The target is citrate lyase holo-[acyl-carrier protein] synthase from Lactobacillales.

Target sequence: MYKRVFDGATVDLTDMLEAREKRSLRQQQLFAQFPHGTLLCATLNIPGPIKRSETLRLIFDQVMDEVLAQLDGEKILFQKQLDQKTGIEFYLMTLEKASTVKQKMMAIEQTQSIGRLFDLDVLVMANGHMKGLSRRELGLPTRRCLICEADAKECGRSRKHSVEEMQIKIVELIKEFMKEDEYGENPNN

Starting nanobody sequence: QVQLVESGGSLVQPGGSLRLSCAASGRILSKFGMGWFRQAPGKEREFVAAISADGSSTNYADSAKGRFTLSRDNTKNTVYLQMNSLKPDDTAVYYCAATRNYDVETSASRYSYWGQGTQVTVSS

Here is the predicted structure of the unmutated complex.
């Protein structure tokens, strides 16, 4: 299982910085086309130099199925998935209210075993600027570390857990979600 | 979830025509790009045709150009592959697939939902 989850191409800091800049530009372009919409930008939080694999794509797709199930399909204006070595990104523009979308996305992040691996970011255009809805602005709990009960941002800043330690936890969460035993059947088969 | 069901696969003589259908349940296909892939025994799955969510753009594999036409009817939540001038080399299981991308995608790895396939056999 570990080798299947982390068997993709390696990426470096330059790759990731470029991906982040392109993501911001895509978000701006979407708001130029849909200035009054609510934007969902979905990514995986994967530590280490391998951000994409077939196993991670299958996990991503299954969580996006839940995302689409929670949203009003009649209000979806645009959707696109980018499958890149720097990670998979999903973009969706909807007419649903941003606060409602944010609450639905938080529920997914909290209730599925692998939902904790996702950033389901909800953005709007406010006063000419892109603005992300925060959990604190909605009076909602902050993210928790995958390994301990500490706040995820505080835990990450302290570098309390090694990349390998976090990767092992991620594999455990994926196993639980897919209910794959140690005989390791390929989910694609 | 999106469930895709292909139909229309049959035995046909060379030079004949078939129309494959792919019906979806669960979700509205109008928000999805759609594609057809095929796989002959002992061969890898290959791209055949793809159409954008709004039907405005299509792409065809070289083996399909001029003979196959992909269309969609979003009111029936269905896509169609019209296959004309069929050849024995077209014998395969044909799979319908859907992607979250609104636009045309030609790589199987970009498709998240797959049907179980329908058999097309072209023989004299």
């Amino acid at each position: 299982m570990y080798k299947r989850v982390f068997d993709g191409a390696t990426v470096d800091l330059t790759d990731m910085l470029e991906a982040r800049e392109k993501r911001s530009l895509r978000q701006q372009q979407l708001f130029a086309q849909f200035p009054h919409g609510t934007l969902l930008c979905a990514t995986l939080n994967i530590p280490g130099p391998i951000k994409r694999s077939e196993t991670l794509r299958l996990i991503f797709d299954q969580v996006m199925d839940e995302v689409l199930a929670q949203l009003d399909g009649e209000k979806i204006l645009f959707q696109k998935q980018l499958d890149q070595k720097t990670g998979i990104e999903f973009y969706l523009m909807t007419l649903e209210k941003a606060s409602t979308v944010k609450q639905k996305m938080m529920a997914i992040e909290q209730t599925q075993s692998i939902g904790r691996l996702f950033d389901l970011d909800v953005l709007v255009m406010a006063n000419g600027h892109m603005k992300g809805l925060s959990r604190r602005e909605l009076g909602l709990p902050t993210r928790r570390c995958l390994i301990c009960e500490a706040d995820a941002k505080e835990c990450g800043r302290s570098r309390k857990h090694s990349v390998e330690e976090m990767q092992i936890k991620i594999v455990e969460l994926i196993k639980e979600f897919m209910k794959e035993d140690e005989y390791g059947e390929n989910p694609n088969n | 979830q999106v469930q895709l069901v292909e139909s229309g696969g049959s035995l046909v003589q060379p030079g004949g025509s078939l129309r494959l259908s792919c019906a979806a349940s669960g979700r509205i296909l109008s928000k999805f790009g759609m594609g057809w892939f095929r796989q002959a025994p002992g061969k890898e799955r290959e791209f055949v045709a793809a159409i954008s969510a709004d039907g405005s753009s299509t792409n065809y594999a070289d083996s399909a150009k001029g003979r196959f036409t992909l269309s969609r009817d979003n009111t029936k939540n269905t896509v169609y592959l019209q296959m004309n001038s069929l050849k024995p080399d077209d014998t395969a299981v044909y799979y319908c697939a859907a992607t979250r991308n609104y636009d045309v995608e030609t790589s199987a790895s970009r498709y998240s939902y797959w049907g179980q396939g329908t058999q097309v056999t072209v023989s004299s």

All structures and effects on binding described here are computed predictions, not laboratory measurements.

The first candidate carries Ser112→Gln in the binder's CDR3 loop. The starting design has no reliable placement on the target, so the serine has no contacts to assign. The mutation is predicted to boost binding greatly, and this candidate becomes the baseline on which further mutations are made. Gln112 lightly touches target Asp61 and Gln81. Its longer polar side chain may reach a surface that serine cannot, although such slight contacts hardly explain so large a gain.

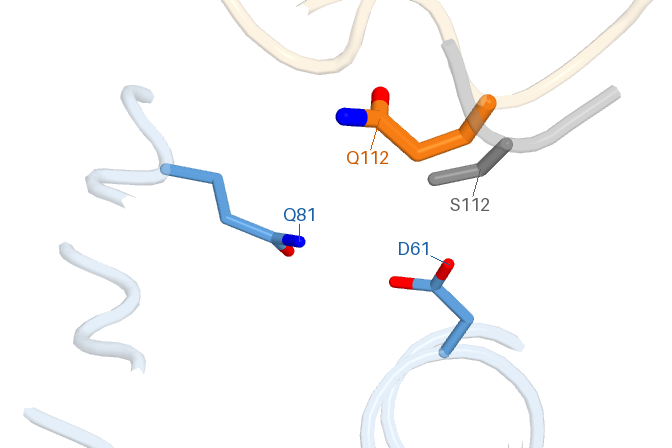
Ser112→Gln is shown near target Asp61 and Gln81, with the old side chain gray, the new one orange and target residues blue. These views use one predicted model apiece and draw its polar contacts as dashes; some don't hold up in repeat predictions, and the text doesn't count them.

Tyr102→Met replaces a CDR3 ring that rests against target Leu77 and Phe78, at a position whose backbone hydrogen-bonds to that of target Gln79. The candidate outperforms the baseline in silico and replaces it. Met102 keeps the backbone bond and packs against Phe78 and Gln79. A flexible, nonpolar chain may follow this target strand more easily than a rigid ring.

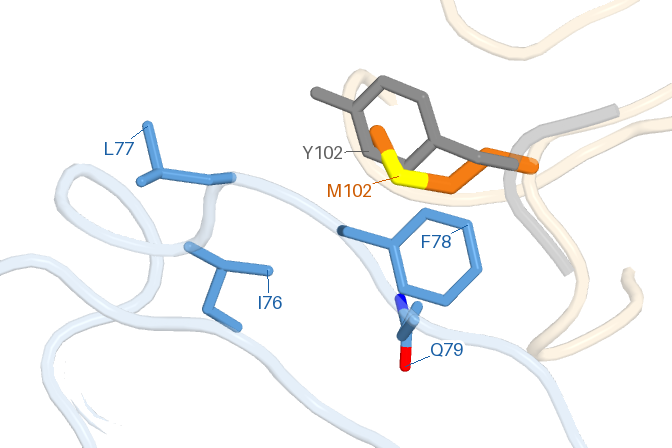
Tyr102→Met lies beside target Ile76, Leu77, Phe78 and Gln79.

Arg100→Asn and Asn101→Ser come together in CDR3. Arg100 forms salt bridges with target Asp61 and Asp65, lies against Met64, Leu68 and Phe90, and hydrogen-bonds to Gln81 and the Lys80 backbone. Binder Asn101 leans on target Lys80. The predicted effect is positive, and both mutations are kept. Asn100 contacts target Phe90 and Gln81, bonding to the latter partly backbone to backbone, while Ser101 contacts Lys80 and bonds to the Gln81 backbone. Binder Asp103 and Glu105 gain salt bridges to target Lys80, and Met102 shifts its packing from target Gln79 to Leu77. A better fit along the strand may outweigh the lost arginine contacts, but neither mutation can be credited alone.

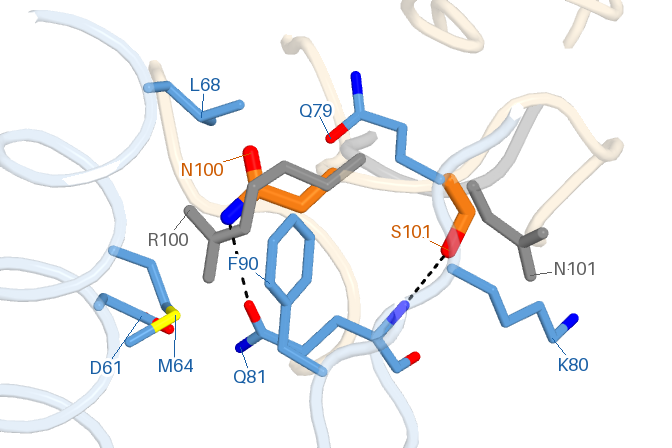
Arg100→Asn and Asn101→Ser appear with target Asp61, Met64, Leu68, Lys80, Gln81 and Phe90.

Ser109→Asn alters a CDR3 residue that only grazes target Arg57 and Asp83. Predicted binding is essentially unchanged, so the baseline stays. Asn109 brushes the same residues and target Arg52, while binder Arg110 settles against target Asp83. These peripheral contacts apparently add little.

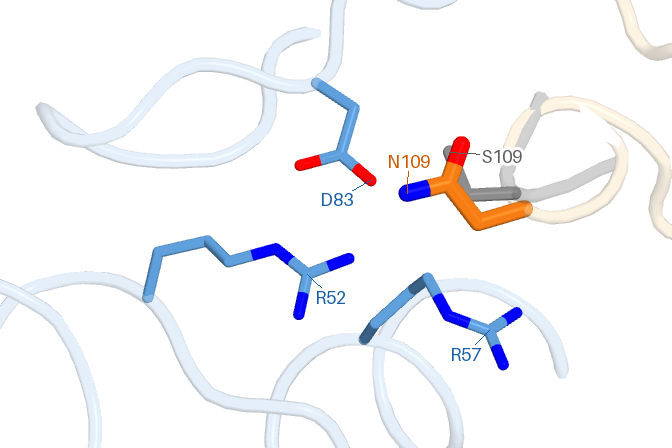
Ser109→Asn is drawn with target Arg52, Arg57 and Asp83.

Ser101→Trp exchanges the serine that contacts target Lys80 and bonds to the Gln81 backbone. The candidate is a much poorer predicted binder and is set aside. It has no dependable pose, possibly because the bulky indole cannot fit where the loop runs close to the strand.

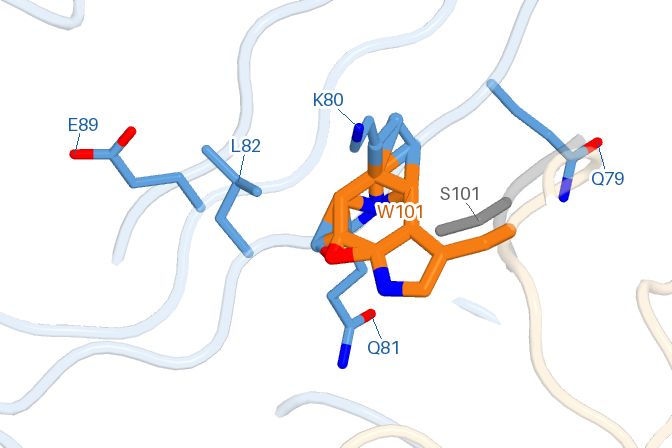
Ser101→Trp sits near target Gln79, Lys80, Gln81, Leu82 and Glu89.

The next candidate pairs Lys31→Val in CDR1 with Met102→Phe. Lys31 lies against target Ile76 and hydrogen-bonds to its backbone and to Gln79. Met102 covers target Leu77 and Phe78 and pairs with the Gln79 backbone. The combination is predicted to diminish binding sharply and is dropped. No reliable complex emerges. Valine cannot supply lysine's side-chain hydrogen bond, and phenylalanine returns a rigid ring to position 102, so either could be responsible.

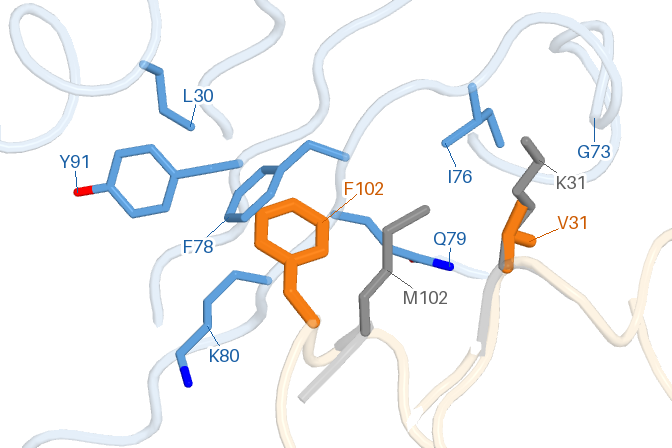
Lys31→Val and Met102→Phe are overlaid on the baseline pose near target Ile76, Phe78, Gln79 and Lys80.

Asn100→Thr changes the residue that bonds to target Gln81 and rests on Phe90. The predicted effect is strongly negative, and asparagine stays. The binder no longer takes a definite position. Threonine branches next to the backbone and has a shorter polar reach, which may disrupt the Gln81 bonds without adding much packing.

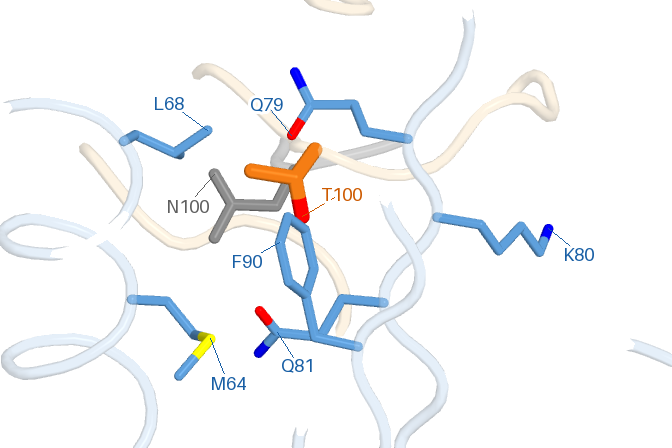
Asn100→Thr is placed on the baseline pose among target Met64, Leu68, Gln81 and Phe90.

Ile28→Asn, Lys31→Asn, Asn100→Asp and Asp103→Trp span both loops. In CDR1, Ile28 touches target Glu74, and Lys31 engages Ile76 and Gln79. In CDR3, Asn100 meets target Gln81 and Phe90, and Asp103 pairs with Lys80. The candidate underperforms badly in silico and is discarded. With no trustworthy pose the cause is unresolved, though losing a salt bridge and putting a charge beside target Phe90 are both plausible costs.

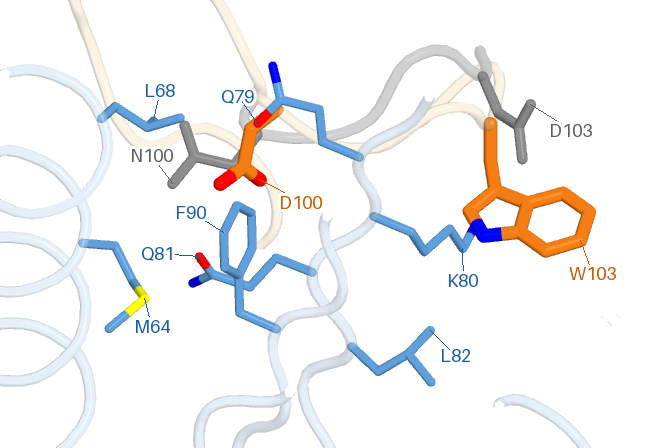
Asn100→Asp and Asp103→Trp are overlaid on the baseline pose with target Met64, Leu68, Lys80, Gln81 and Phe90.

Another candidate combines Ser101→Thr, Met102→Ile, Ser109→Trp and Gln112→Ile. Ser101 and Met102 line the target strand from Leu77 to Gln81, Ser109 skims target Arg57 and Asp83, and Gln112 rests on target Asp61. This is a far poorer predicted binder, so none of the mutations is kept. Its placement is uncertain. Adjacent β-branched residues might distort the loop, but their effect cannot be separated from the other changes.

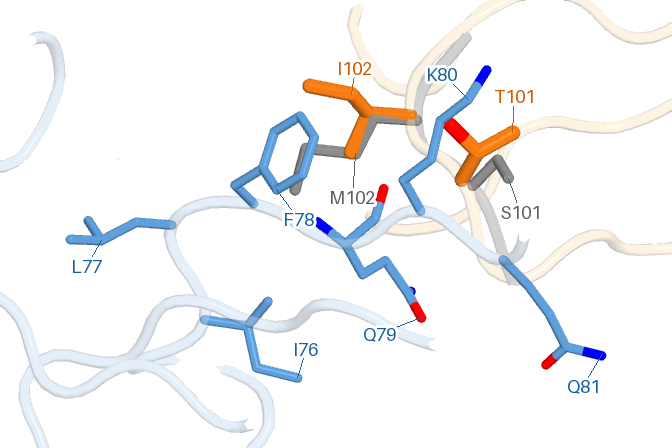
Ser101→Thr and Met102→Ile are set on the baseline pose along target Leu77 to Gln81.

Glu105→Arg reverses the charge of a CDR3 residue that forms a salt bridge with target Lys80. The mutation is predicted to diminish binding greatly and is not retained. The binder adopts a different pose, in which Arg105 lies against target Asp65 and pairs with its charge. Repulsion from Lys80 may drive the move, and a new salt bridge need not compensate for the arrangement it displaces.

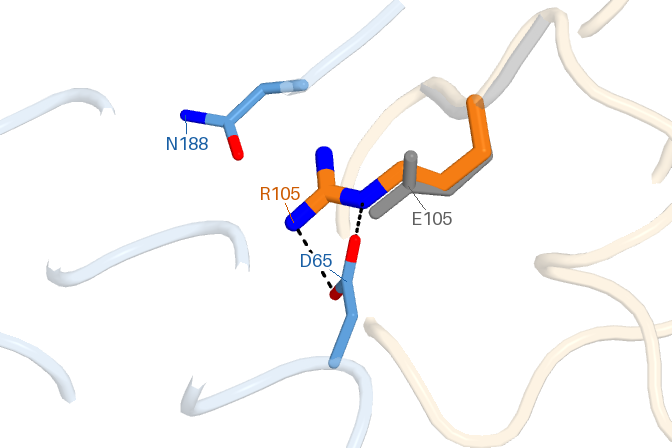
Glu105→Arg appears with target Asp65 and Asn188, with the baseline binder overlaid on the new pose.

Ile28→Glu and Ser101→Tyr change, respectively, a contact with target Glu74 and contacts with target Lys80 and Gln81. The predicted effect is strongly negative, leaving the baseline in place. No clear pose is found. Glutamate could repel Glu74, while tyrosine may crowd the strand, as suspected for tryptophan at the same position.

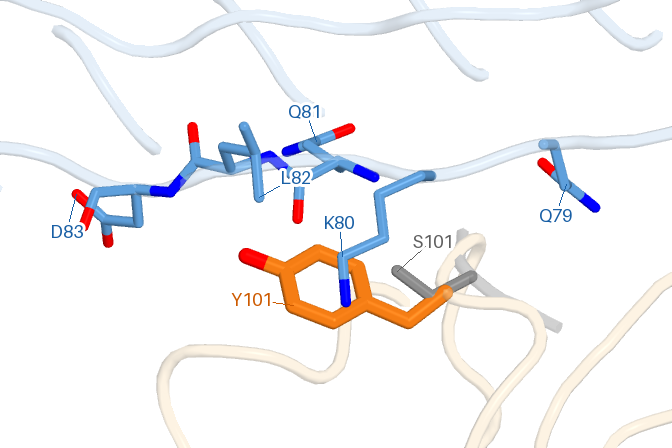
Ser101→Tyr is superimposed on the baseline pose beside target Gln79 to Asp83.

Asp103→His and Glu105→Tyr replace the binder's acidic partners of target Lys80. The candidate underperforms by a wide margin in silico and is set aside. It cannot be placed with confidence. Together with the charge reversal at position 105, this suggests that negative charge near Lys80 helps to locate the loop.

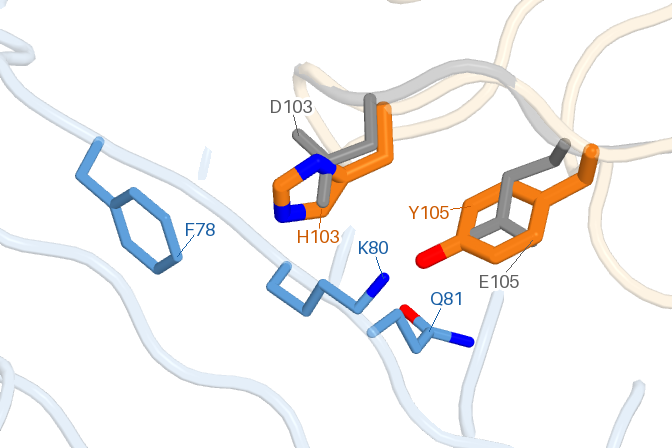
Asp103→His and Glu105→Tyr are overlaid on the baseline pose near target Phe78, Lys80 and Gln81.

Tyr113→Phe alters a CDR3 residue that both lies against target Asp65 and hydrogen-bonds to it. The mutation is predicted to diminish binding severely, so tyrosine remains. The complex is no longer well defined. Because the two side chains differ only by a hydroxyl, its bond to Asp65 is probably an important anchor.

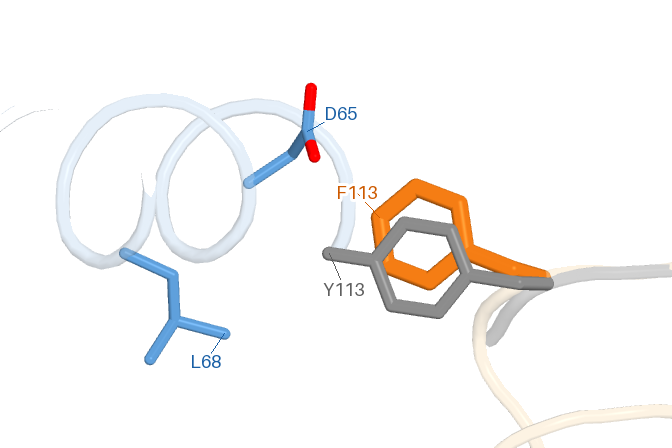
Tyr113→Phe is shown on the baseline pose with target Asp65 and Leu68.

Arg27→Phe in CDR1 accompanies Tyr111→Phe in CDR3. Arg27 forms a salt bridge with target Asp65, bonds to its backbone and lies along Leu68, whereas Tyr111 only brushes target Arg57. The result is a much poorer predicted binder, and neither mutation is kept. There is no reliable pose to inspect. The richer contacts of Arg27 make its loss the likelier cause, although this pairing cannot establish that.

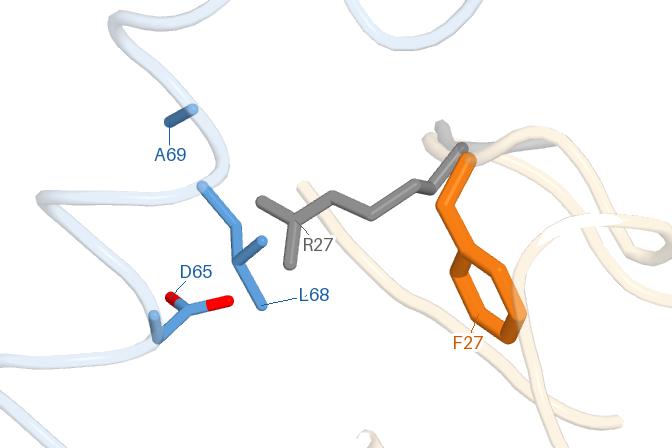
Arg27→Phe is placed on the baseline pose beside target Asp65, Leu68 and Ala69.

Met102→Leu swaps one nonpolar side chain for another at the position that covers target Leu77 and Phe78 and pairs with the Gln79 backbone. The predicted effect is large and negative, and methionine stays. The candidate lacks a convincing placement. Hydrophobicity alone seems insufficient here, and methionine's slender, unbranched shape may be what lets the backbones meet.

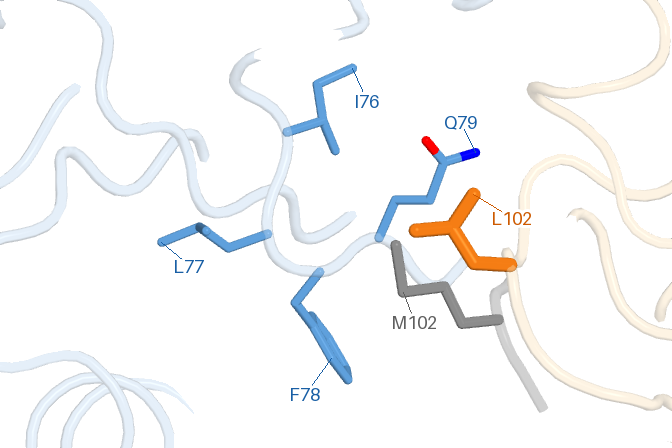
Met102→Leu is drawn beside target Ile76, Leu77, Phe78 and Gln79.

Thr99→Ser, Asn100→Phe, Ser109→Asn and Arg110→Asp all fall in CDR3. Thr99 has no consistent target contact, and Asn100 engages target Gln81 and Phe90. Ser109 grazes target Arg57 and Asp83, and Arg110 grazes Gln81. The candidate outperforms the baseline in silico, and all four mutations are carried forward.

Phe100 nestles against target Asp61, Met64, Leu68, Gln81 and Phe90, with its backbone bonded to Gln79. The backbones of binder Asn109 and Tyr111 bond to target Arg57, while Ser99 and Asp110 lightly touch target Gln79 and Arg57, respectively. In CDR1, Arg27 gains contact with target Ala69, Ile28 leaves Glu74, and Lys31 loses its bond to Gln79. Filling the largely nonpolar patch between helix and strands with an aromatic ring is an attractive explanation, but no candidate isolates that change.

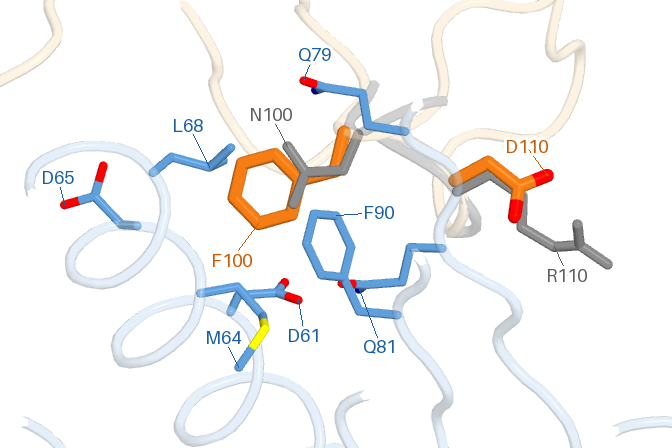
Asn100→Phe and Arg110→Asp appear with target Asp61, Met64, Leu68, Gln79, Gln81 and Phe90.

Asp110→Gly removes a side chain at a position that skims target Arg57. The predicted effect is neutral, so the baseline keeps aspartate. Glycine makes a similarly faint contact, suggesting that the acidic group contributes little.

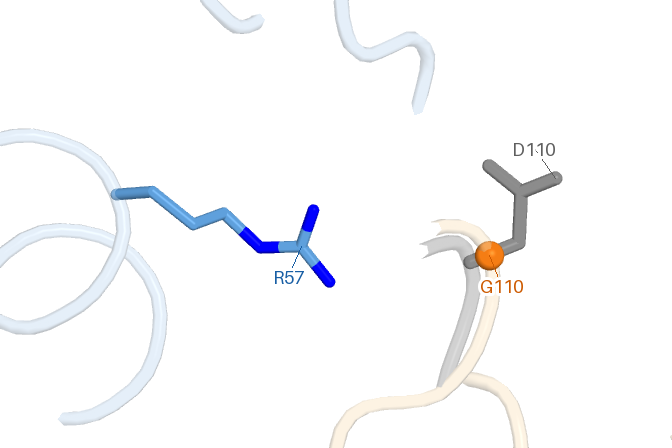
Asp110→Gly is shown next to target Arg57.

Phe32→Leu and Tyr111→Leu replace a CDR1 ring that rests on target Leu68 and a CDR3 residue whose backbone bonds to target Arg57. The pair is predicted to diminish binding greatly and is dropped. No dependable pose remains. Leucine may cover Leu68 less well, or either ring may support the shape of the loops, but the contacts do not distinguish these possibilities.

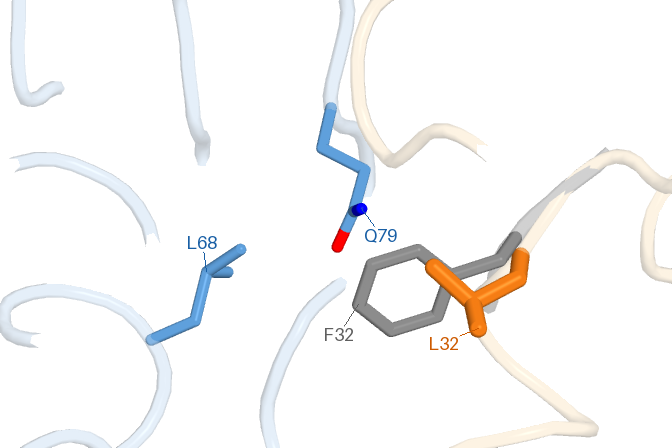
Phe32→Leu is overlaid on the baseline pose near target Leu68 and Gln79.

The best design overall carries Thr99→Ser, Arg100→Phe, Asn101→Ser, Tyr102→Met, Ser109→Asn, Arg110→Asp and Ser112→Gln. It is a far better predicted binder than the starting nanobody, with a confidently modelled interface.

Final sequence: QVQLVESGGSLVQPGGSLRLSCAASGRILSKFGMGWFRQAPGKEREFVAAISADGSSTNYADSAKGRFTLSRDNTKNTVYLQMNSLKPDDTAVYYCAASFSMDVETSANDYQYWGQGTQVTVSS

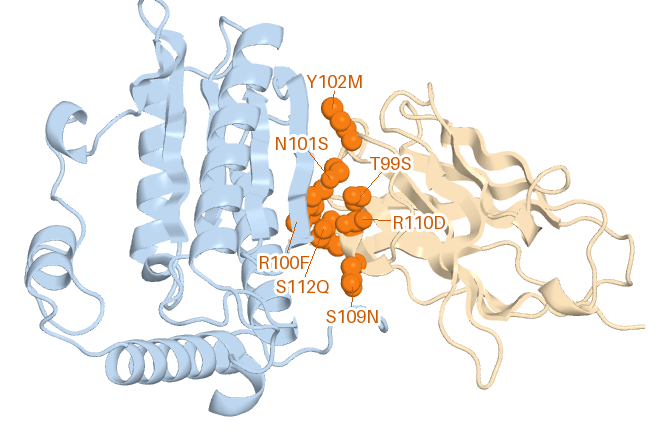
The final complex shows the target in pale blue and the binder in pale orange, with side chains that differ from the start as orange spheres.

The predictions favor a binder that grips both the target strand from Leu77 to Gln81 and the neighboring helix. Along the strand, they favor a small serine at binder position 101, flexible methionine at 102, and negative charge facing target Lys80, especially Glu105. Between strand and helix, the best design places Phe100 against target Met64, Leu68 and Phe90. On the helix, target Asp65 is met by the charge of binder Arg27 and the hydroxyl of Tyr113, while polar Gln112 rests on target Asp61 and aromatic Phe32 on Leu68. Binder Lys31 holds target Ile76, and the binder backbone at 109 and 111 engages target Arg57.

Position 110 appears tolerant, as does the exchange of serine for asparagine at 109. The predictions disfavor bulky rings at 101, threonine at 100, positive charge at 105, and even the seemingly conservative choices of leucine at 102 and phenylalanine at 113.